# Changing a nanobody against a bacterial thiamine-binding domain protein

How can a binder grip a surface that is largely polar and already well served by water? This site, on a bacterial thiamine-binding protein domain-containing protein, mixes acidic side chains and arginines with a few hydrophobic residues, mostly on helices.

Target sequence: MLFSLAMFPVGGGDSLVEPVSEVIDEIDRSGLPYEVTGMDTVIEGEWDEVMPVIKRAEERLRQKHDRVYMLLAVDDHKGATNRLNQAVRDVEKRLGKPVSR

Starting nanobody: DVQLQESGGGSVQAGGSLTLSCTASGLDVSKNRHGWYRQAPGKERELIATIRRDKYTAYKDSVQGRFIITRDNTGDNTKSTVTLQMNRLKPEDTAVYYCNTFNYASGDETWGQGTRVTVSS

Folding the sequences together gives this model.
Amino acid sequence: MLFSLAMFPVGGGDSLVEPVSEVIDEIDRSGLPYEVTGMDTVIEGEWDEVMPVIKRAEERLRQKHDRVYMLLAVDDHKGATNRLNQAVRDVEKRLGKPVSR
Amino acid sequence: DVQLQESGGGSVQAGGSLTLSCTASGLDVSKNRHGWYRQAPGKERELIATIRRDKYTAYKDSVQGRFIITRDNTGDNTKSTVTLQMNRLKPEDTAVYYCNTFNYASGDETWGQGTRVTVSS
Repeated sequence: MLFSLAMFPVGGGDSLVEPVSEVIDEIDRSGLPYEVTGMDTVIEGEWDEVMPVIKRAEERLRQKHDRVYMLLAVDDHKGATNRLNQAVRDVEKRLGKPVSR
Repeated sequence: DVQLQESGGGSVQAGGSLTLSCTASGLDVSKNRHGWYRQAPGKERELIATIRRDKYTAYKDSVQGRFIITRDNTGDNTKSTVTLQMNRLKPEDTAVYYCNTFNYASGDETWGQGTRVTVSS
């Protein structure tokens, strides 16, 4: 499964770097494959692996902030694995050249 | 409580092989990710290999194709042996190697005491 996550506090201050870094730290500690983009963090794993990590990340932010906003999209594709790199590979096949990562 | 014990460290010449073992007890093997970390002198500890659900393995690029992580579970899923086969060792692989577990449900991490690997040129 792929999980697209954007999570941050609302009204918590001027910078989001520290809160976003704390969310990414929870994901990194899990050892699940993940990729940080400019808009979200994409995580690959099973439901019972990823959802507890996301829950802890939210709880960690709520300990320091009164309000947390989260967008979560889930793509559950039967039998698919190693999907974090598949979209880039599919574009490379269509273009016939490597793309930047 | 989760207990981890590493073994198999030592000295080897460049190009040689070593096998590290980590015995784990007091855990639900189905809910824990096992990992090997290493810390070279003056550097931060880095994750180099993981195994989860006995089929999902991942490796840092610097060890891909040279290191193999495996897990053998015993009995009632409360014990496991995690092995790191290290081949074609380089002086840059010299570090203290740590076994680690992560529980997805609780977020708990457990670390072993570390085993030293020295690779001489």

All structures here are predicted, and every binding outcome is computed from them rather than measured. Residues are numbered sequentially along each chain, not by an antibody scheme. Each mutant changes the baseline, the best nanobody so far, and is compared with it.

1. With Ala58→Asn and Tyr104→Phe, computed binding goes up sharply. In CDR2, Asn58 rests against target Pro33, where alanine had no steady contact. In CDR3, Phe104 keeps tyrosine's contacts with target Ser30, Leu32 and Glu49 and its backbone hydrogen bond to Arg56. Either the added contact or the less polar ring could explain the gain. Both changes enter the baseline.

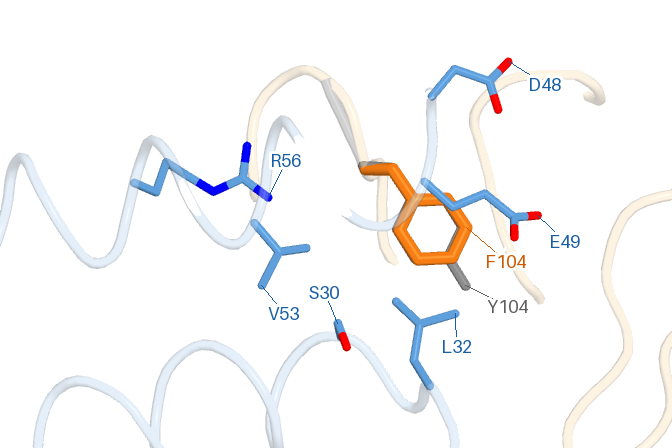
Tyr104→Phe, with the old side chain gray, the new one orange, and target residues including Ser30, Leu32 and Glu49 blue. Throughout, dashed lines are the polar contacts of just the one model drawn; some don't hold up in repeat predictions, and the text doesn't count them.

2. Phe102→Tyr raises computed binding. This CDR3 ring still lies against target Arg29 and Ser30, but now also reaches Val53 and hydrogen-bonds to Arg56. The hydroxyl probably helps by finding a polar partner at no cost to packing. Tyr102 is carried forward.

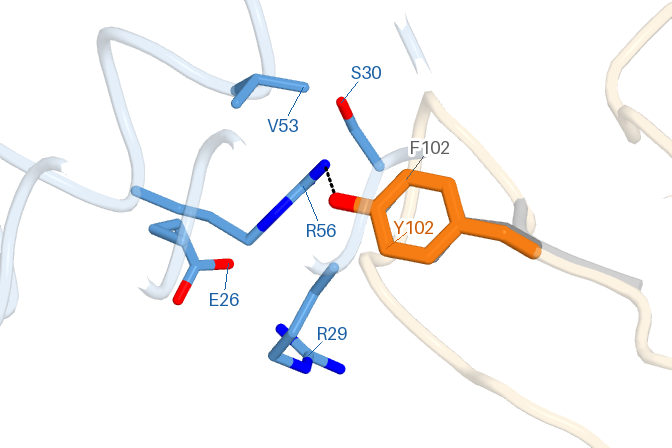
Phe102→Tyr beside target Arg29, Ser30, Val53 and Arg56.

3. Lys31→Leu leaves computed binding about the same. Neither side chain at this CDR1 position steadily touches the target, which may be why losing the charge matters little. The baseline keeps lysine.

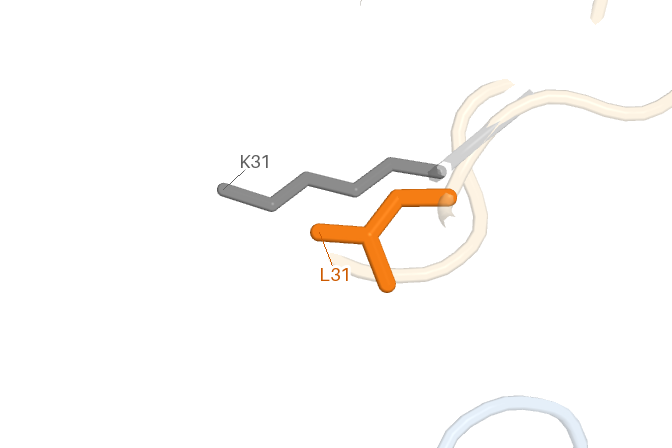
Lys31→Leu, with no target residue near enough to draw.

4. Phe104→His sends computed binding far down. Histidine retains the contact with target Glu49 and the backbone bond to Arg56, but loses Leu32. A new contact between binder Arg33 and target Gly31 does not compensate. The smaller, more polar ring seems a poor partner for leucine, and Phe104 stays.

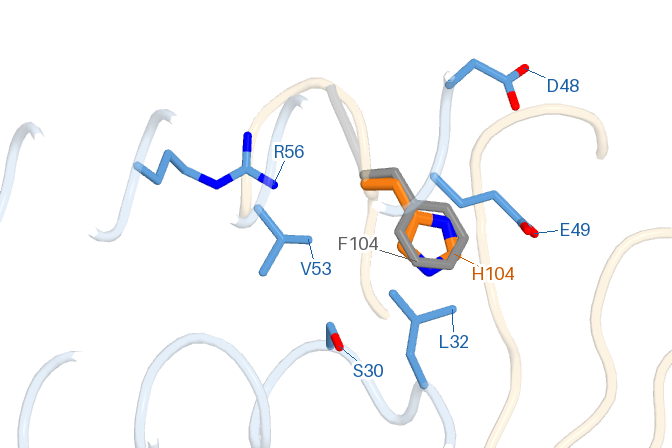
Phe104→His near target Leu32, Glu49 and Arg56.

5. Arg33→Ser, Arg53→Lys and Phe104→Gly together lower computed binding greatly. In the baseline, Arg33 bonds to the target backbone, Arg53 pairs with target Asp48 and Glu49, and Phe104 covers target Leu32. The mutant cannot be placed reliably and is dropped. Removing two large side chains is a plausible cause, but their shares are unknown.

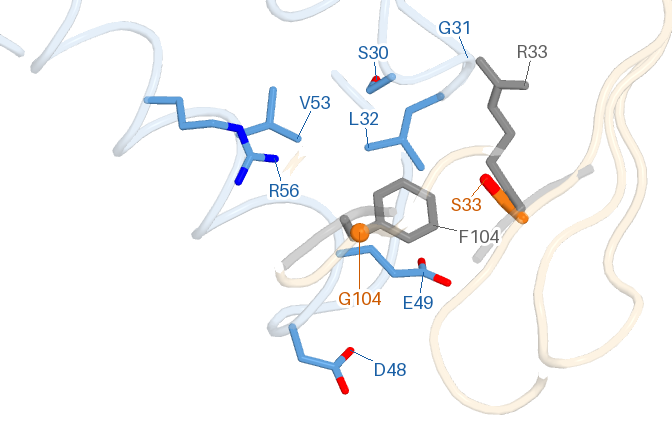
Phe104→Gly and Arg33→Ser, laid onto the earlier design's pose, near target Ser30, Gly31, Leu32 and Glu49.

6. With Arg53→Phe, Phe104→Tyr and Gly107→Ala, computed binding drops steeply, and the model finds no dependable pose. Phenylalanine cannot replace arginine's salt bridges to target Asp48 and Glu49, while alanine might strain the backbone where Gly107 bonds to target Arg29. No single change can be blamed, and none is kept.

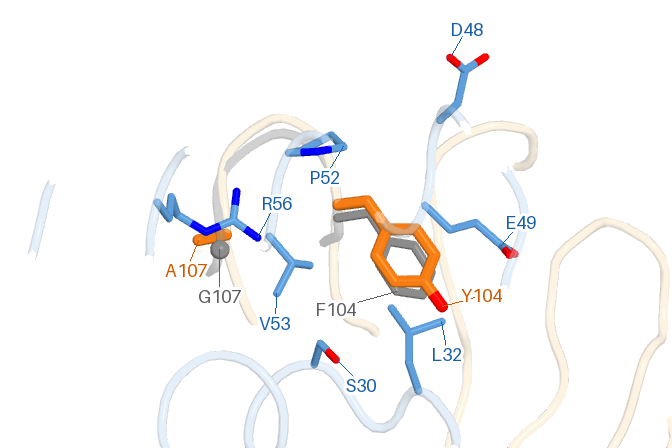
Phe104→Tyr and Gly107→Ala with target Leu32, Glu49 and Arg56.

7. Tyr102→Leu brings a large fall in computed binding. Leucine still touches target Arg29 and Ser30, but loses the Val53 contact and the Arg56 hydrogen bond. These are the interactions gained in mutant 2, strengthening the inference that tyrosine's reach and hydroxyl matter. Tyr102 remains.

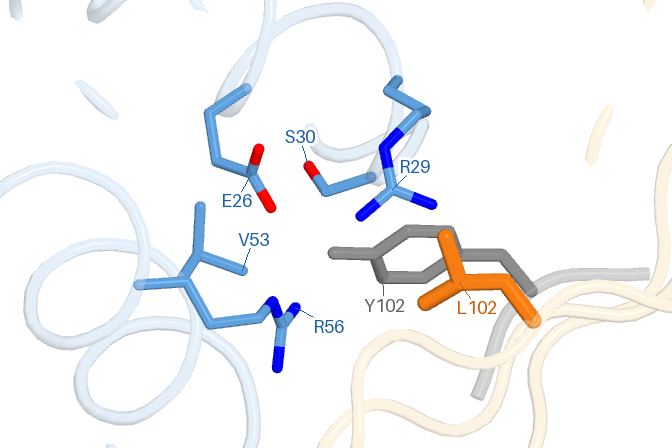
Tyr102→Leu among target Arg29, Ser30, Val53 and Arg56.

8. Combining Thr50→Asp, Tyr102→His and Asn103→Ser drives computed binding far down. Thr50 and Asn103 only graze target Gly31 and Arg56, respectively, whereas Tyr102 is closely engaged. Histidine may be too short, or aspartate costly to bury, but the pose is too uncertain to tell. The baseline stands.

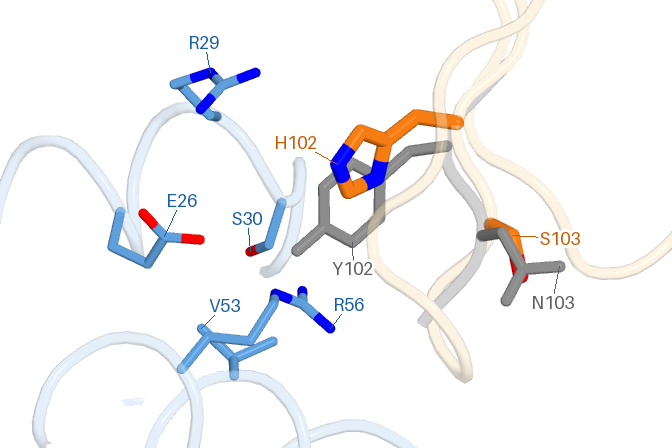
Tyr102→His and Asn103→Ser near target Arg29, Ser30 and Arg56.

9. For Arg52→Ser with Tyr102→Trp, computed binding goes down sharply, and no trustworthy pose emerges. Serine cannot reproduce Arg52's salt bridge to target Glu49 and is unlikely to reach target Leu32. Tryptophan is bulkier than tyrosine and lacks its hydroxyl. Either change could be responsible, and both are discarded.

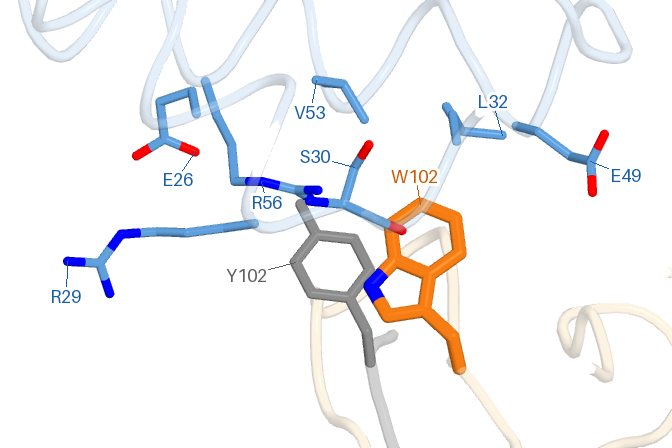
Tyr102→Trp with target Arg29, Ser30, Val53 and Arg56.

10. Tyr56→Trp, Tyr102→Gly and Glu109→Asp cut computed binding heavily. The original side chains bond to target Glu46, Arg56 and Arg29, respectively. Removing the ring at 102 and shortening the acid at 109 could both hurt, although the new contacts cannot be modelled with confidence. The baseline is unchanged.

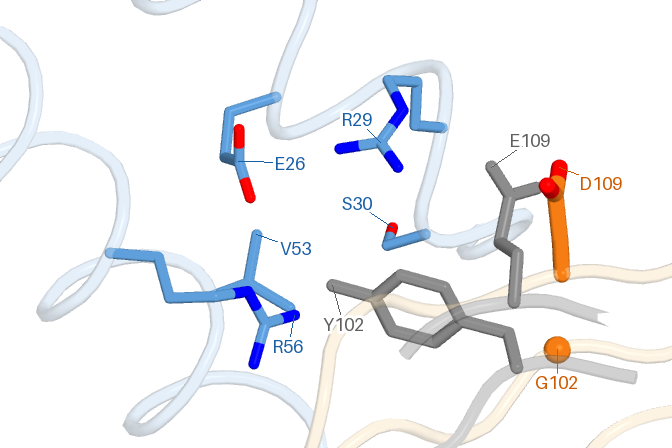
Tyr102→Gly and Glu109→Asp beside target Glu26, Arg29 and Arg56.

11. With Arg53→Lys and Ser106→Lys, computed binding holds roughly steady. In CDR2, Lys53 keeps the salt bridge to target Asp48 and loses the one to Glu49, suggesting that the second bridge is dispensable. Position 106 in CDR3 only brushes target Arg56 either way. This mutant is not adopted.

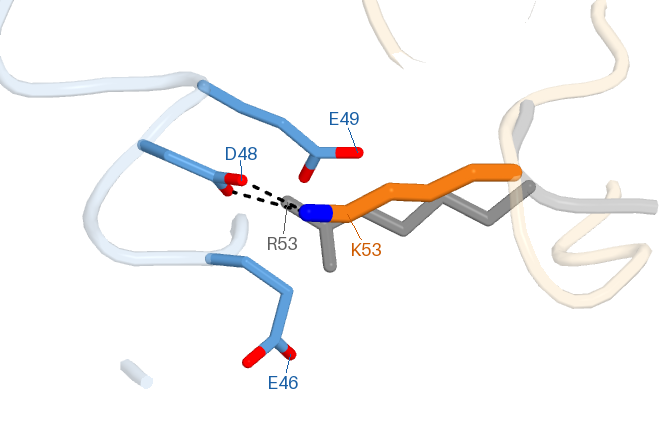
Arg53→Lys facing target Glu46, Asp48 and Glu49.

12. When Arg53→Lys comes with Tyr56→Ile and Ser106→Thr, computed binding goes up. Lys53 touches target Glu46 and pairs with Asp48, but leaves Glu49. Ile56 gives up tyrosine's packing and hydrogen bond with target Glu46, and Thr106, like serine, scarcely meets target Arg56. These contacts do not explain the gain. All three changes join the baseline.

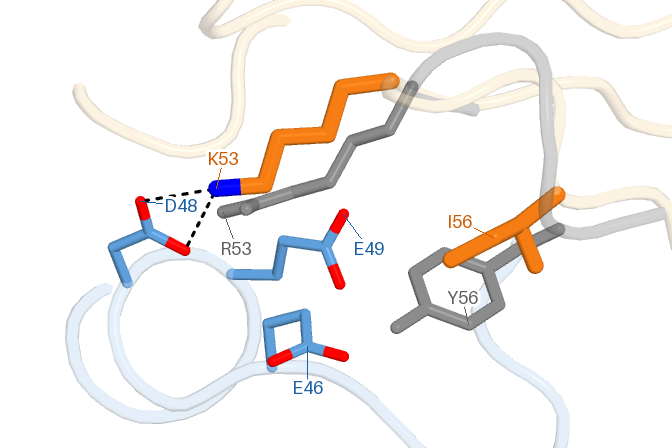
Arg53→Lys and Tyr56→Ile near target Glu46, Asp48 and Glu49.

13. Ala105→Asp makes little difference to computed binding. This CDR3 position bonds to target Arg56 through its backbone, which aspartate also does. The new charge forms no salt bridge, and binder Phe104 loses contact with target Ser30 at no evident net cost. Ala105 stays.

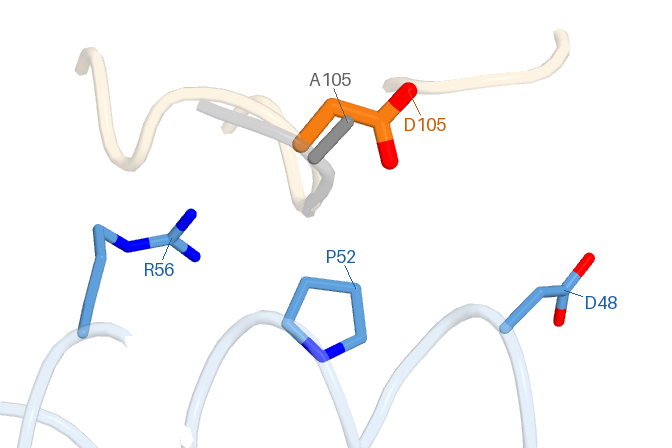
Ala105→Asp beside target Asp48, Pro52 and Arg56.

14. Arg33→Glu takes computed binding far down. From CDR1, arginine hydrogen-bonds to the backbone of target Arg29 and Ser30, whereas glutamate merely rests against target Gly31. A carboxylate cannot donate hydrogen bonds to backbone carbonyls, which likely explains the loss. Arg33 is retained.

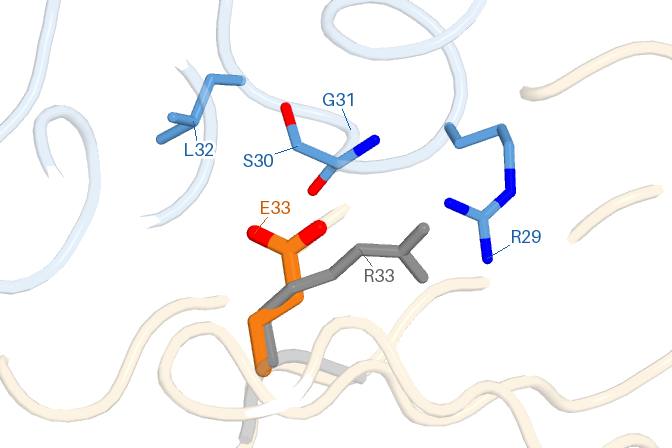
Arg33→Glu with target Arg29, Ser30, Gly31 and Leu32.

15. After Gly107→Asn, computed binding goes down. Asparagine keeps the backbone bond to target Arg29, adds another hydrogen bond to it and touches target Arg56. However, binder Tyr102 loses contact with target Val53, so the added side chain may disturb CDR3 packing by more than its new contacts repay. The baseline keeps glycine.

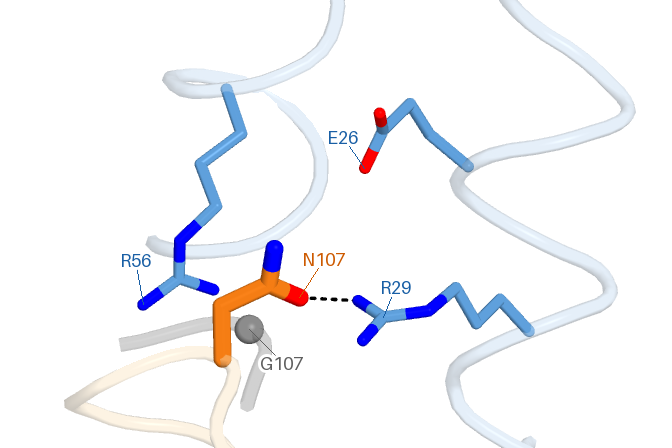
Gly107→Asn near target Glu26, Arg29 and Arg56.

16. Phe104→Ser lowers computed binding sharply and leaves the pose uncertain. The baseline ring lies against target Ser30, Leu32 and Glu49, a surface that small, polar serine probably cannot cover. As with histidine, the result points to a need for hydrophobic bulk, and Phe104 stays.

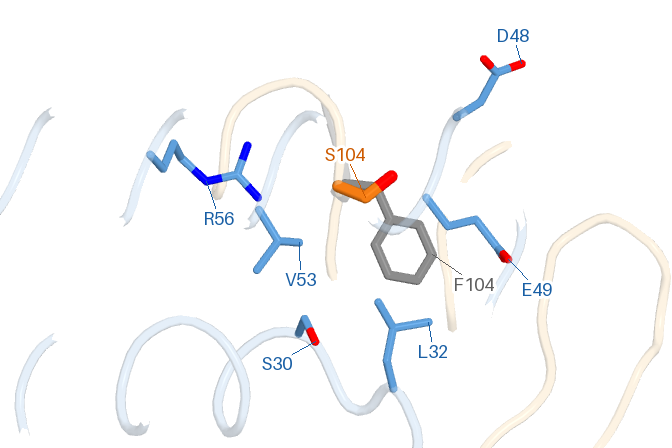
Phe104→Ser among target Ser30, Leu32, Glu49 and Arg56.

The best design overall is mutant 12, which carries Arg53→Lys, Tyr56→Ile, Ala58→Asn, Phe102→Tyr, Tyr104→Phe and Ser106→Thr. Its computed binding is far above that of the starting nanobody, and its interface is predicted with confidence.

Final sequence: DVQLQESGGGSVQAGGSLTLSCTASGLDVSKNRHGWYRQAPGKERELIATIRKDKITNYKDSVQGRFIITRDNTGDNTKSTVTLQMNRLKPEDTAVYYCNTYNFATGDETWGQGTRVTVSS

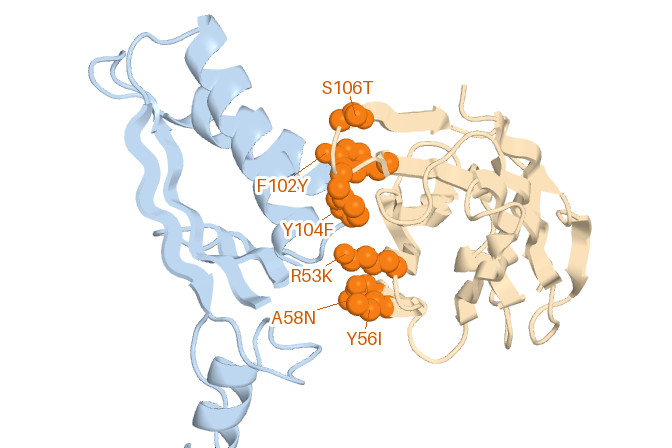
The final complex, with the target pale blue, the binder pale orange and side chains that differ from the start as orange spheres.

The predictions favor a binder anchored by two distinct aromatic residues and a hydrogen-bond donor. Tyrosine suits position 102, where it packs against target Arg29, Ser30 and Val53 and bonds to Arg56. Position 104 favors a hydrophobic ring over target Leu32, and position 33 an arginine that reaches the target backbone.

Around this core, the favored design matches charges: binder Arg52, Lys53 and Glu109 meet target Glu49, Asp48 and Arg29, respectively, while binder Asn58 touches target Pro33. None of these four positions is tested alone, so their individual value is less certain. Binder positions 31 and 105 tolerate the changes tried. The predictions argue against shrinking either aromatic anchor, reversing the charge at 33, or crowding Gly107, even when a larger residue there adds contacts.